# Design review: a nanobody against a Flavobacteriales glycosyltransferase

The target was a glycosyltransferase from Flavobacteriales, possibly a single domain of it.

Target sequence: MTNNKKLLLIFTRNPELGKCKTRLAATIGDKPALAIYTFLLRHTQNITAPLKAAKAVYYSEGIWENDLWDPAIYKKRLQEGEDLGQRMSNAFKEGFAQGYKKIIIIGSDMYDLSTDNLAHAFETLDKDDFVVGPAIDGGYYLLGMTRYAPSLFENKEWGTSSVLKDTLEDIKGERIALLPPKNDIDYYEDLKGIDAFDPFLKK

Starting nanobody, numbered sequentially along the chain: QVQLQESGGGLVQAGGSLRLSCAASGNISSIKMMGWYRQAPGKEREFVAAITRDDTKLYADSVKGRFTISRDNAKNTVYLQMNSLKPEDTAVYYCASNGRRYWGQGTQVTVSS

Computed backbone of the complex, before any changes:
Amino acid sequence: MTNNKKLLLIFTRNPELGKCKTRLAATIGDKPALAIYTFLLRHTQNITAPLKAAKAVYYSEGIWENDLWDPAIYKKRLQEGEDLGQRMSNAFKEGFAQGYKKIIIIGSDMYDLSTDNLAHAFETLDKDDFVVGPAIDGGYYLLGMTRYAPSLFENKEWGTSSVLKDTLEDIKGERIALLPPKNDIDYYEDLKGIDAFDPFLKK
Amino acid sequence: QVQLQESGGGLVQAGGSLRLSCAASGNISSIKMMGWYRQAPGKEREFVAAITRDDTKLYADSVKGRFTISRDNAKNTVYLQMNSLKPEDTAVYYCASNGRRYWGQGTQVTVSS
């Protein structure tokens, strides 16, 4: 299909009541928050399934055999490592060891992401060595690279606003593509103006 | 909860400069990122530049090196200095808070050849 083997890594949390979108749940309750998270997982599956790339789903807690991630489309893997950085580093390391040339990682909780956004991100790696999608909260919603760069996953305060700054500093001087900033769904305010979430907010 | 007021748009000749301002009011503590988008006639709104609370500055490739984003925290105001303007920079420029969550009303920038 392409001269550069492409791999998409999808990091996900197992959808369990009371353990997903807890900041959102504080406003709307655990059941609606889980329903919204499950909806976001389906959205992620919908936009990634048609993408022309190999795809691997990495679960945070344990591999679920019978869920939305069709094994004919997605390889199922367990996140391994002491923290989020090590878990991502190991997933990239595995992908490059398997011979992939362009590897992109995303989460599973972003509505503001499309198949075209992902395809474009892979296209930037034809010319650039890194691609970053900045998240509003000071992290990233997308990170991609053409070679394993373990320093990107070291010395970071994961879950804080410093992650984006530190990541961009690590690749300063490299050939990088920077995508437009996007929102993930963490707070009630993040649902504002998005009709797709209305069914979950009815009393 | 956040209101954004743009100013500084106008008509300028190619090669010229303009400085846009965006003053924020309301729930200022909720703002994690301020930035600029633009929309030319018949096109979708596109990202231009943003600045995070930690002063990380982000630019679209089409404006990198020509535009500079900055912030005055005392005035809760973000600025976009636009130098070496080109006719293709002609658009309505919108201030945005937290990506696409809150928008200003927009200010017209017209670059004449």

Nothing was measured in the lab, so every structure and outcome here is a computed prediction.

## CDR3 around position 98

After Asn98Lys + Tyr102Phe, the binder was predicted to bind far more loosely than the starting design, which served as the baseline. Binder Asn98 had rested against target Ile136 and made a backbone hydrogen bond with target Asn183, while binder Tyr102 had no consistent partner. The variant could not be placed reliably on the target. That cast suspicion on position 98, although the two substitutions were not separated.

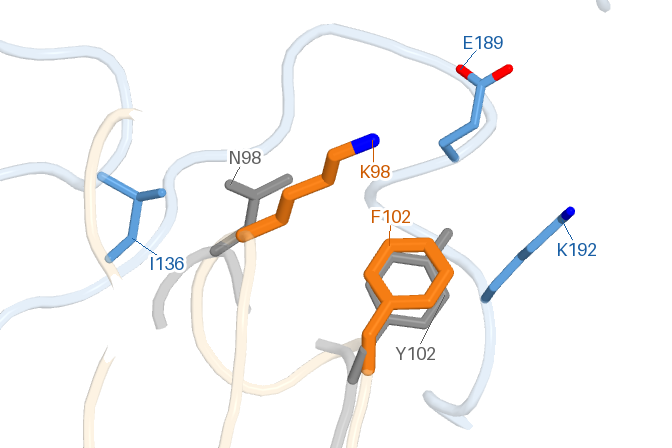
Asn98Lys + Tyr102Phe near target Ile136, Glu189 and Lys192, with old side chains in gray, new ones in orange and target residues in blue. Here and below, any dashes link polar atoms that lie close in one sampled model; a bond that most other predictions lack is treated as absent in the text.

Once Asn98Pro + Arg100Lys was made, the binder was expected to grip the target far more loosely than the baseline did. Besides replacing Asn98, this variant altered the binder arginine that had formed a salt bridge with target Asp112. No dependable binding mode emerged. Proline restricts the backbone and lacks an amide hydrogen, while lysine keeps arginine's charge without its broad hydrogen-bonding group, so either could have unsettled the loop.

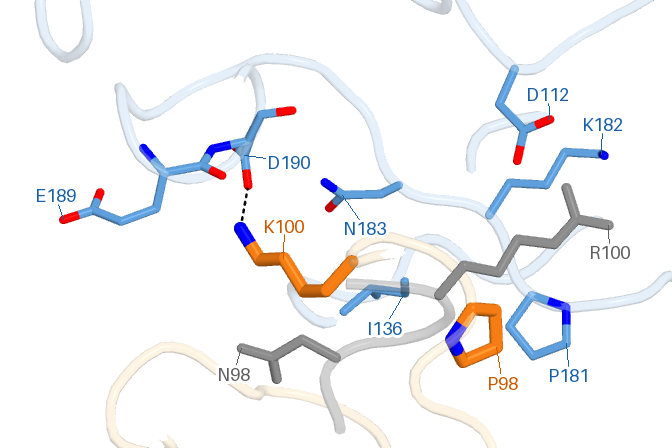
Asn98Pro + Arg100Lys with target residues including Asp112, Ile136 and Asn183.

## CDR2 and the neighboring loops

The predicted effect of Thr56Asn was strongly unfavorable for binding. Binder Thr56 had only grazed target Lys165 and Leu168, both in a helix, yet with asparagine the whole complex became uncertain. So light a contact did not readily explain so large a loss. Possibly a polar amide suited this surface less well than threonine's branched, partly nonpolar side chain.

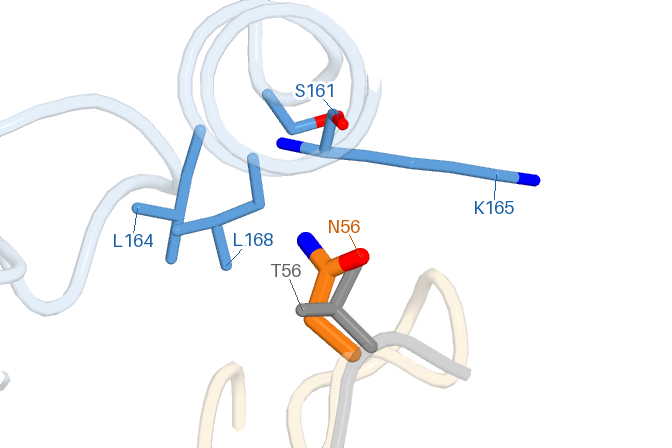
Thr56Asn beside target Ser161, Leu164, Lys165 and Leu168.

Relative to the baseline, Thr52Leu + Thr56Asn + Leu58Tyr made the modelled interaction much weaker. Binder Thr52 had lain at the edge of target Leu164, and binder Leu58 had sat against target Pro134 and Leu178. The variant had no trustworthy placement. Because Thr56Asn had been damaging alone, the result said little about the larger side chains at 52 and 58.

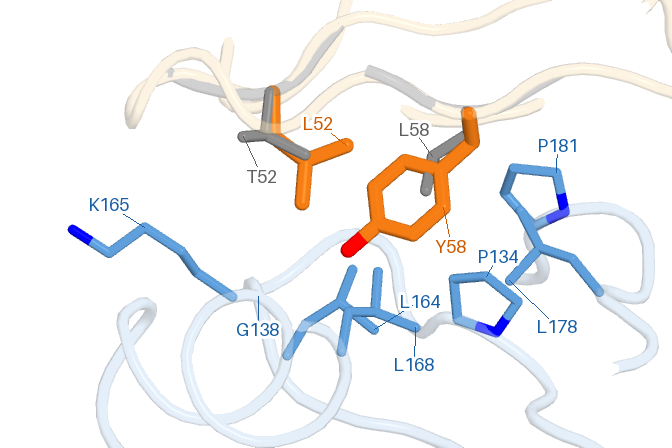
Thr52Leu + Leu58Tyr, with the variant laid onto the earlier design's pose, near target Pro134, Leu164 and Leu178.

After Met33Gln + Asp54Asn + Arg101Lys, predicted binding was much looser than the baseline's. In CDR1, binder Met33 had lain against target Ile136 and Pro181. Binder Asp54 had hydrogen-bonded to target Ser161, and binder Arg101 had formed a salt bridge with target Asp190. The new contacts could not be established. A polar glutamine against a nonpolar patch was one plausible cost, but the changes to the polar pairings could also have mattered.

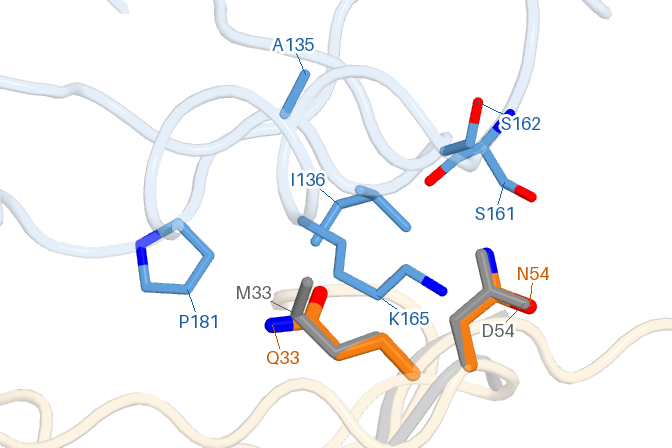
Met33Gln + Asp54Asn, superimposed on the earlier design's pose, near target Ile136, Ser161, Lys165 and Pro181.

With Leu58Asp + Tyr59Phe + Arg100Lys in place, the binder was expected to hold the target far more loosely than the baseline did. Its position on the target was unresolved. Aspartate would have put a charge where binder Leu58 met the nonpolar target residues Pro134 and Leu178, a likely penalty. Binder Tyr59 had only brushed target Leu178, but neither its replacement nor the change to the salt-bridging Arg100 could be cleared of blame.

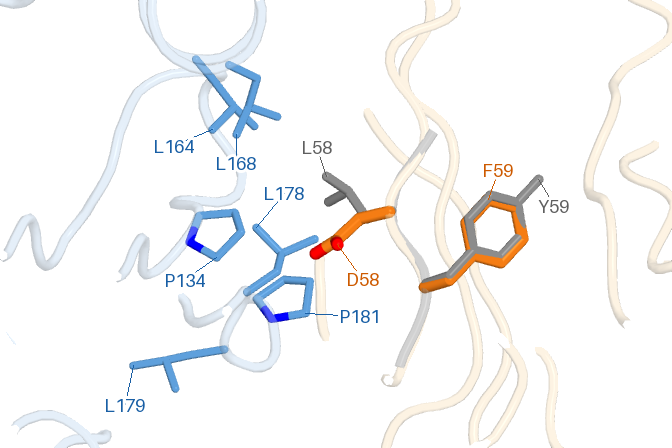
Leu58Asp + Tyr59Phe, overlaid on the earlier design's pose, near target Pro134, Leu178 and Pro181.

For Tyr59Leu + Gly99Phe, the computed effect on binding was unfavorable. Binder position 59 kept its marginal contact with target Leu178. In CDR3, binder Gly99 had scarcely reached target Ile136 and Asn183, whereas phenylalanine pressed against both and against target Asp112, Pro181 and Lys182. The added contact did not explain the decline. The ring may have fitted this partly polar site poorly, or Tyr59 may have supported the nanobody's own structure.

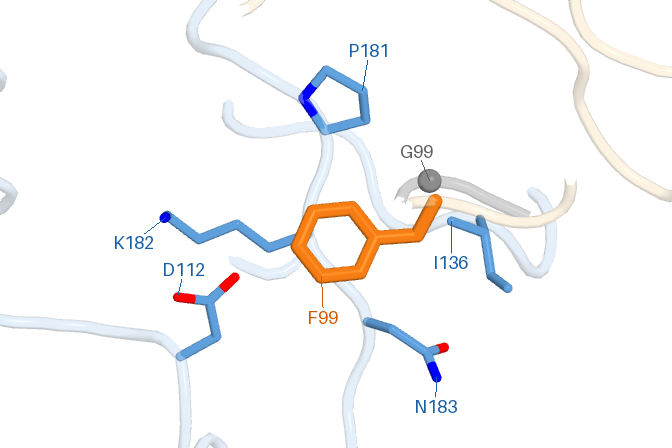
Gly99Phe among target Asp112, Ile136, Pro181, Lys182 and Asn183.

Relative to the baseline, still the starting design, Thr56Ile made the predicted interaction stronger. Where threonine had skimmed the target helix, isoleucine settled against its Leu164, Lys165 and Leu168. The leucines and the hydrocarbon stem of the lysine offered a nonpolar surface. Taken with Thr56Asn, this suggested that position 56 favored a hydrophobic side chain over a polar one of similar size. Thr56Ile was carried forward into the baseline.

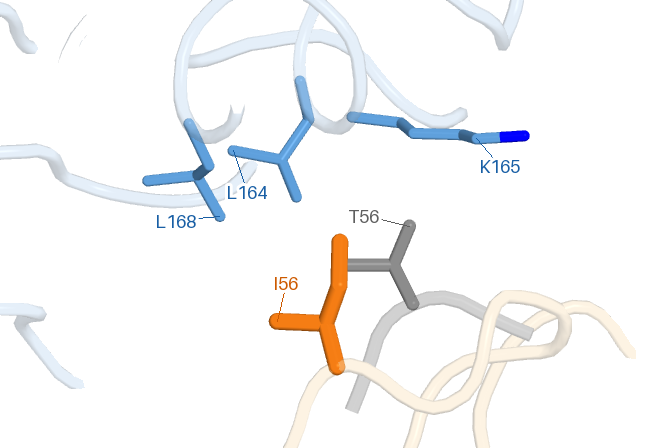
Thr56Ile beside target Leu164, Lys165 and Leu168.

After Asp54Trp + Leu58Tyr + Asn98Met, the binder was predicted to bind far more loosely than this new baseline. There, binder Asp54 had leaned on target Lys165, binder Leu58 had covered target Pro134, Leu178 and Pro181, and binder Asn98 had kept its original contacts. No reliable complex was obtained for the variant. The aromatic rings may have crowded CDR2, though the loss of Asn98 was an equally reasonable explanation.

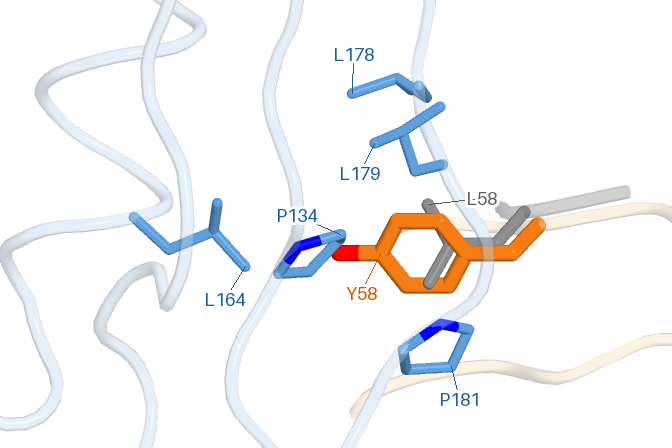
Leu58Tyr with target residues including Pro134, Leu178 and Pro181.

Once Lys57Leu + Leu58Val was made, the binder was expected to grip the target more tightly than the baseline did. Binder position 57 stayed at the fringe of target Leu178. The shorter valine at 58 gave up target Pro134 but remained against target Leu178 and Pro181, so the contacts showed no obvious gain. A compact, beta-branched residue may have fitted better, or removing the lysine's charge may have helped. Both substitutions joined the baseline.

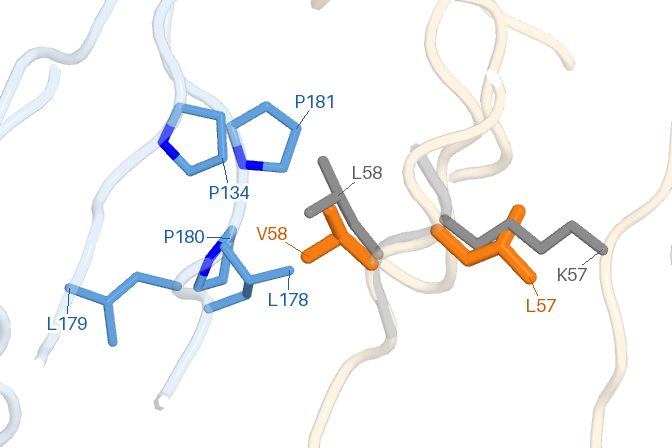
Lys57Leu + Leu58Val near target Pro134 and the stretch from Leu178 to Pro181.

The modelled effect of Ala50Leu was strongly unfavorable for binding. Binder Ala50 had been just within reach of target Pro181, and with leucine the binder found no well-defined seat. Since this substitution came alone, the likeliest reading was a lack of room: a larger side chain would have held the surrounding binder residues away from the proline.

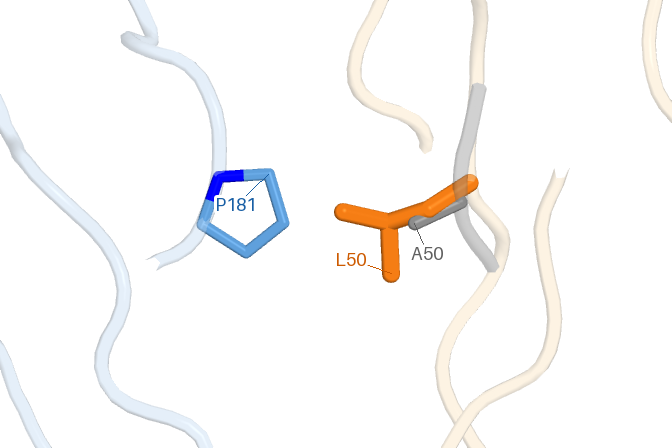
Ala50Leu next to target Pro181.

## CDR3 and the target surface around Asn183

Relative to the baseline, Asn98Ala made the computed interaction much weaker. Alanine retained only a faint contact with target Ile136, and the backbone hydrogen bonds linking binder positions 98 and 100 to target Asn183 both disappeared. This variant isolated the importance of Asn98. Because trimming a side chain removed backbone bonds, the asparagine probably helped shape the loop as well as touching the target.

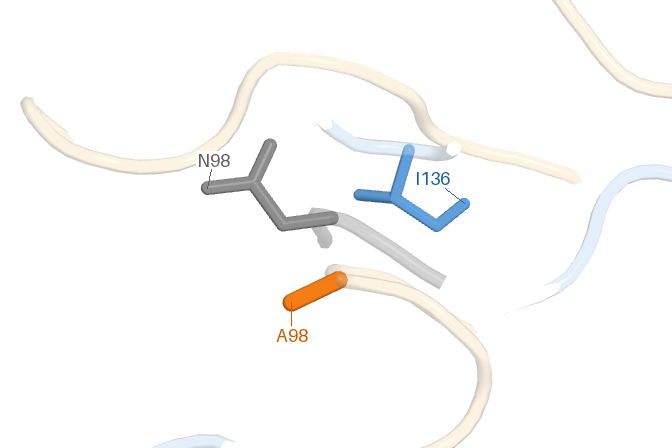
Asn98Ala next to target Ile136.

After Ile28Thr + Gly99Thr + Arg101Leu, the binder was predicted to bind more tightly than the baseline. Binder Thr99 nestled against target Ile136, Pro181, Lys182 and Asn183 and hydrogen-bonded to Asn183, as a small side chain with both a methyl and a hydroxyl can. Binder Leu101 lost arginine's salt bridge with target Asp190, stayed against target Glu189 and gained a backbone hydrogen bond with target Lys192. Binder position 28 had no lasting contact before or after.

Elsewhere, binder Lys32 now met target Ile136, and binder Ala50 closed onto target Pro181. Binder Arg100 lost its backbone hydrogen bond with target Asn183 but gained a hydrogen bond to the backbone of target Asp190. The pattern suggested a modest reseating of the binder, for which no single substitution could be credited. All three were carried forward.

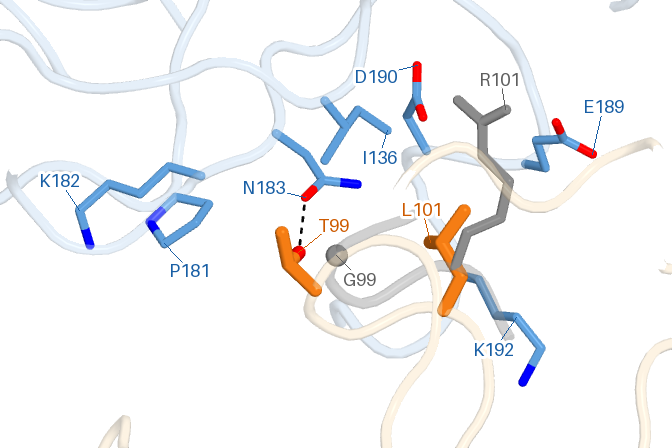
Gly99Thr + Arg101Leu with target residues including Ile136, Asn183, Glu189, Asp190 and Lys192.

Once Thr99Arg + Tyr102Gln was made, the binder's expected grip was far looser than the baseline's. Binder Arg99 formed a salt bridge with target Asp190 but gave up the site threonine had filled, and binder position 102 lost its slight contact with target Lys192. Binder Lys32 also left target Ile136, while binder Arg100 lost its hold on target Ile194 and the Asp190 backbone. The new charge pair apparently could not make up for this wider disruption.

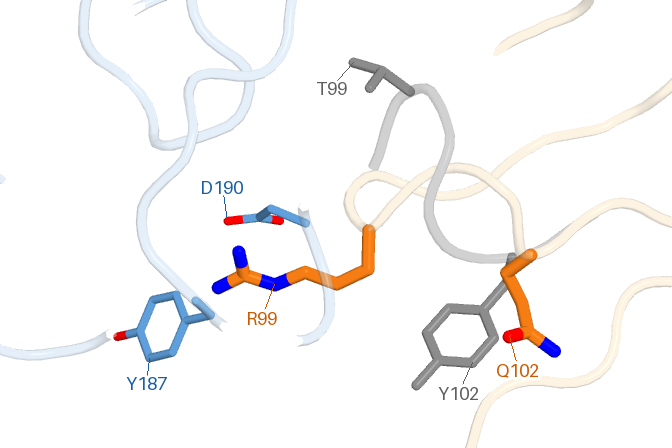
Thr99Arg + Tyr102Gln, with the old binder laid onto the new pose, near target Tyr187 and Asp190.

For Arg100Gln + Leu101Asn, the predicted effect on binding was unfavorable. Binder Arg100 had paired with target Asp112, lain against target Ile194 and hydrogen-bonded to the backbone of target Asp190 and Lys192. The shorter, neutral glutamine merely brushed Asp112. Binder Asn101 made only glancing contacts and lacked leucine's backbone bond with target Lys192, although binder Tyr102 gained a hydrogen bond to that residue. Either substitution could have caused the decline, and neither was kept.

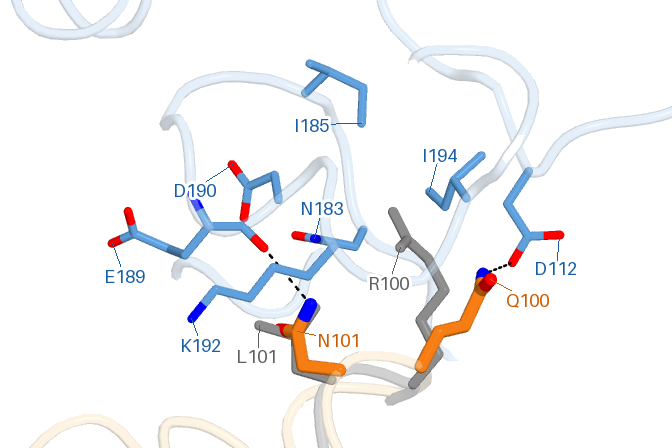
Arg100Gln + Leu101Asn with target residues including Asp112, Glu189, Asp190, Lys192 and Ile194.

## The whole interface

The best design carried Ile28Thr + Thr56Ile + Lys57Leu + Leu58Val + Gly99Thr + Arg101Leu. It was predicted to bind far better than the starting nanobody, and its interface was modelled with confidence.

Final sequence: QVQLQESGGGLVQAGGSLRLSCAASGNTSSIKMMGWYRQAPGKEREFVAAITRDDILVYADSVKGRFTISRDNAKNTVYLQMNSLKPEDTAVYYCASNTRLYWGQGTQVTVSS

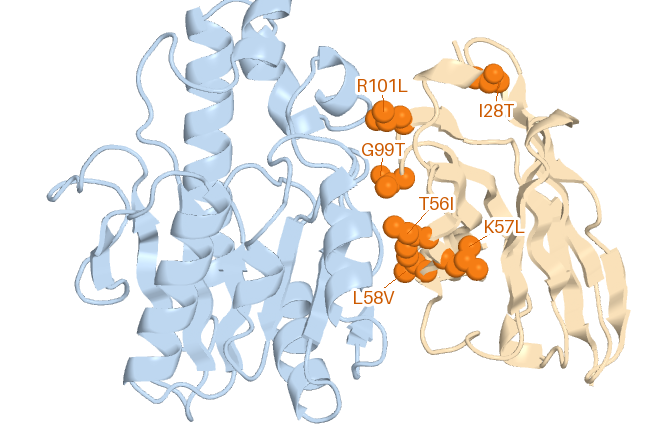
The whole final complex, with the target in pale blue, the binder in pale orange and side chains that differ from the start as orange spheres.

The predictions favored close, largely nonpolar packing around target Ile136 and Pro181, supplied by binder Lys32, Met33, Phe47 and Ala50. In CDR2, they favored hydrophobic Ile56 against the target helix and compact Val58 against target Leu178 and Pro181, though valine was tested only alongside Leu57.

In CDR3, they favored keeping Asn98, with a small, hydrogen-bonding Thr99 beside target Asn183, a long, positive Arg100 linking target Asp112 to the target backbone, and Leu101 against target Glu189. Of these, only Asn98 was tested alone.

The clearest things to avoid were replacing binder Asn98, enlarging Ala50 to leucine and placing a polar amide at 56. Combined variants argued more tentatively against bulky residues at 99, charged or aromatic residues at 58, and replacing Arg100. Overall, the predictions favored side chains that fitted the available space, and extra contact or a new salt bridge did not guarantee a better design.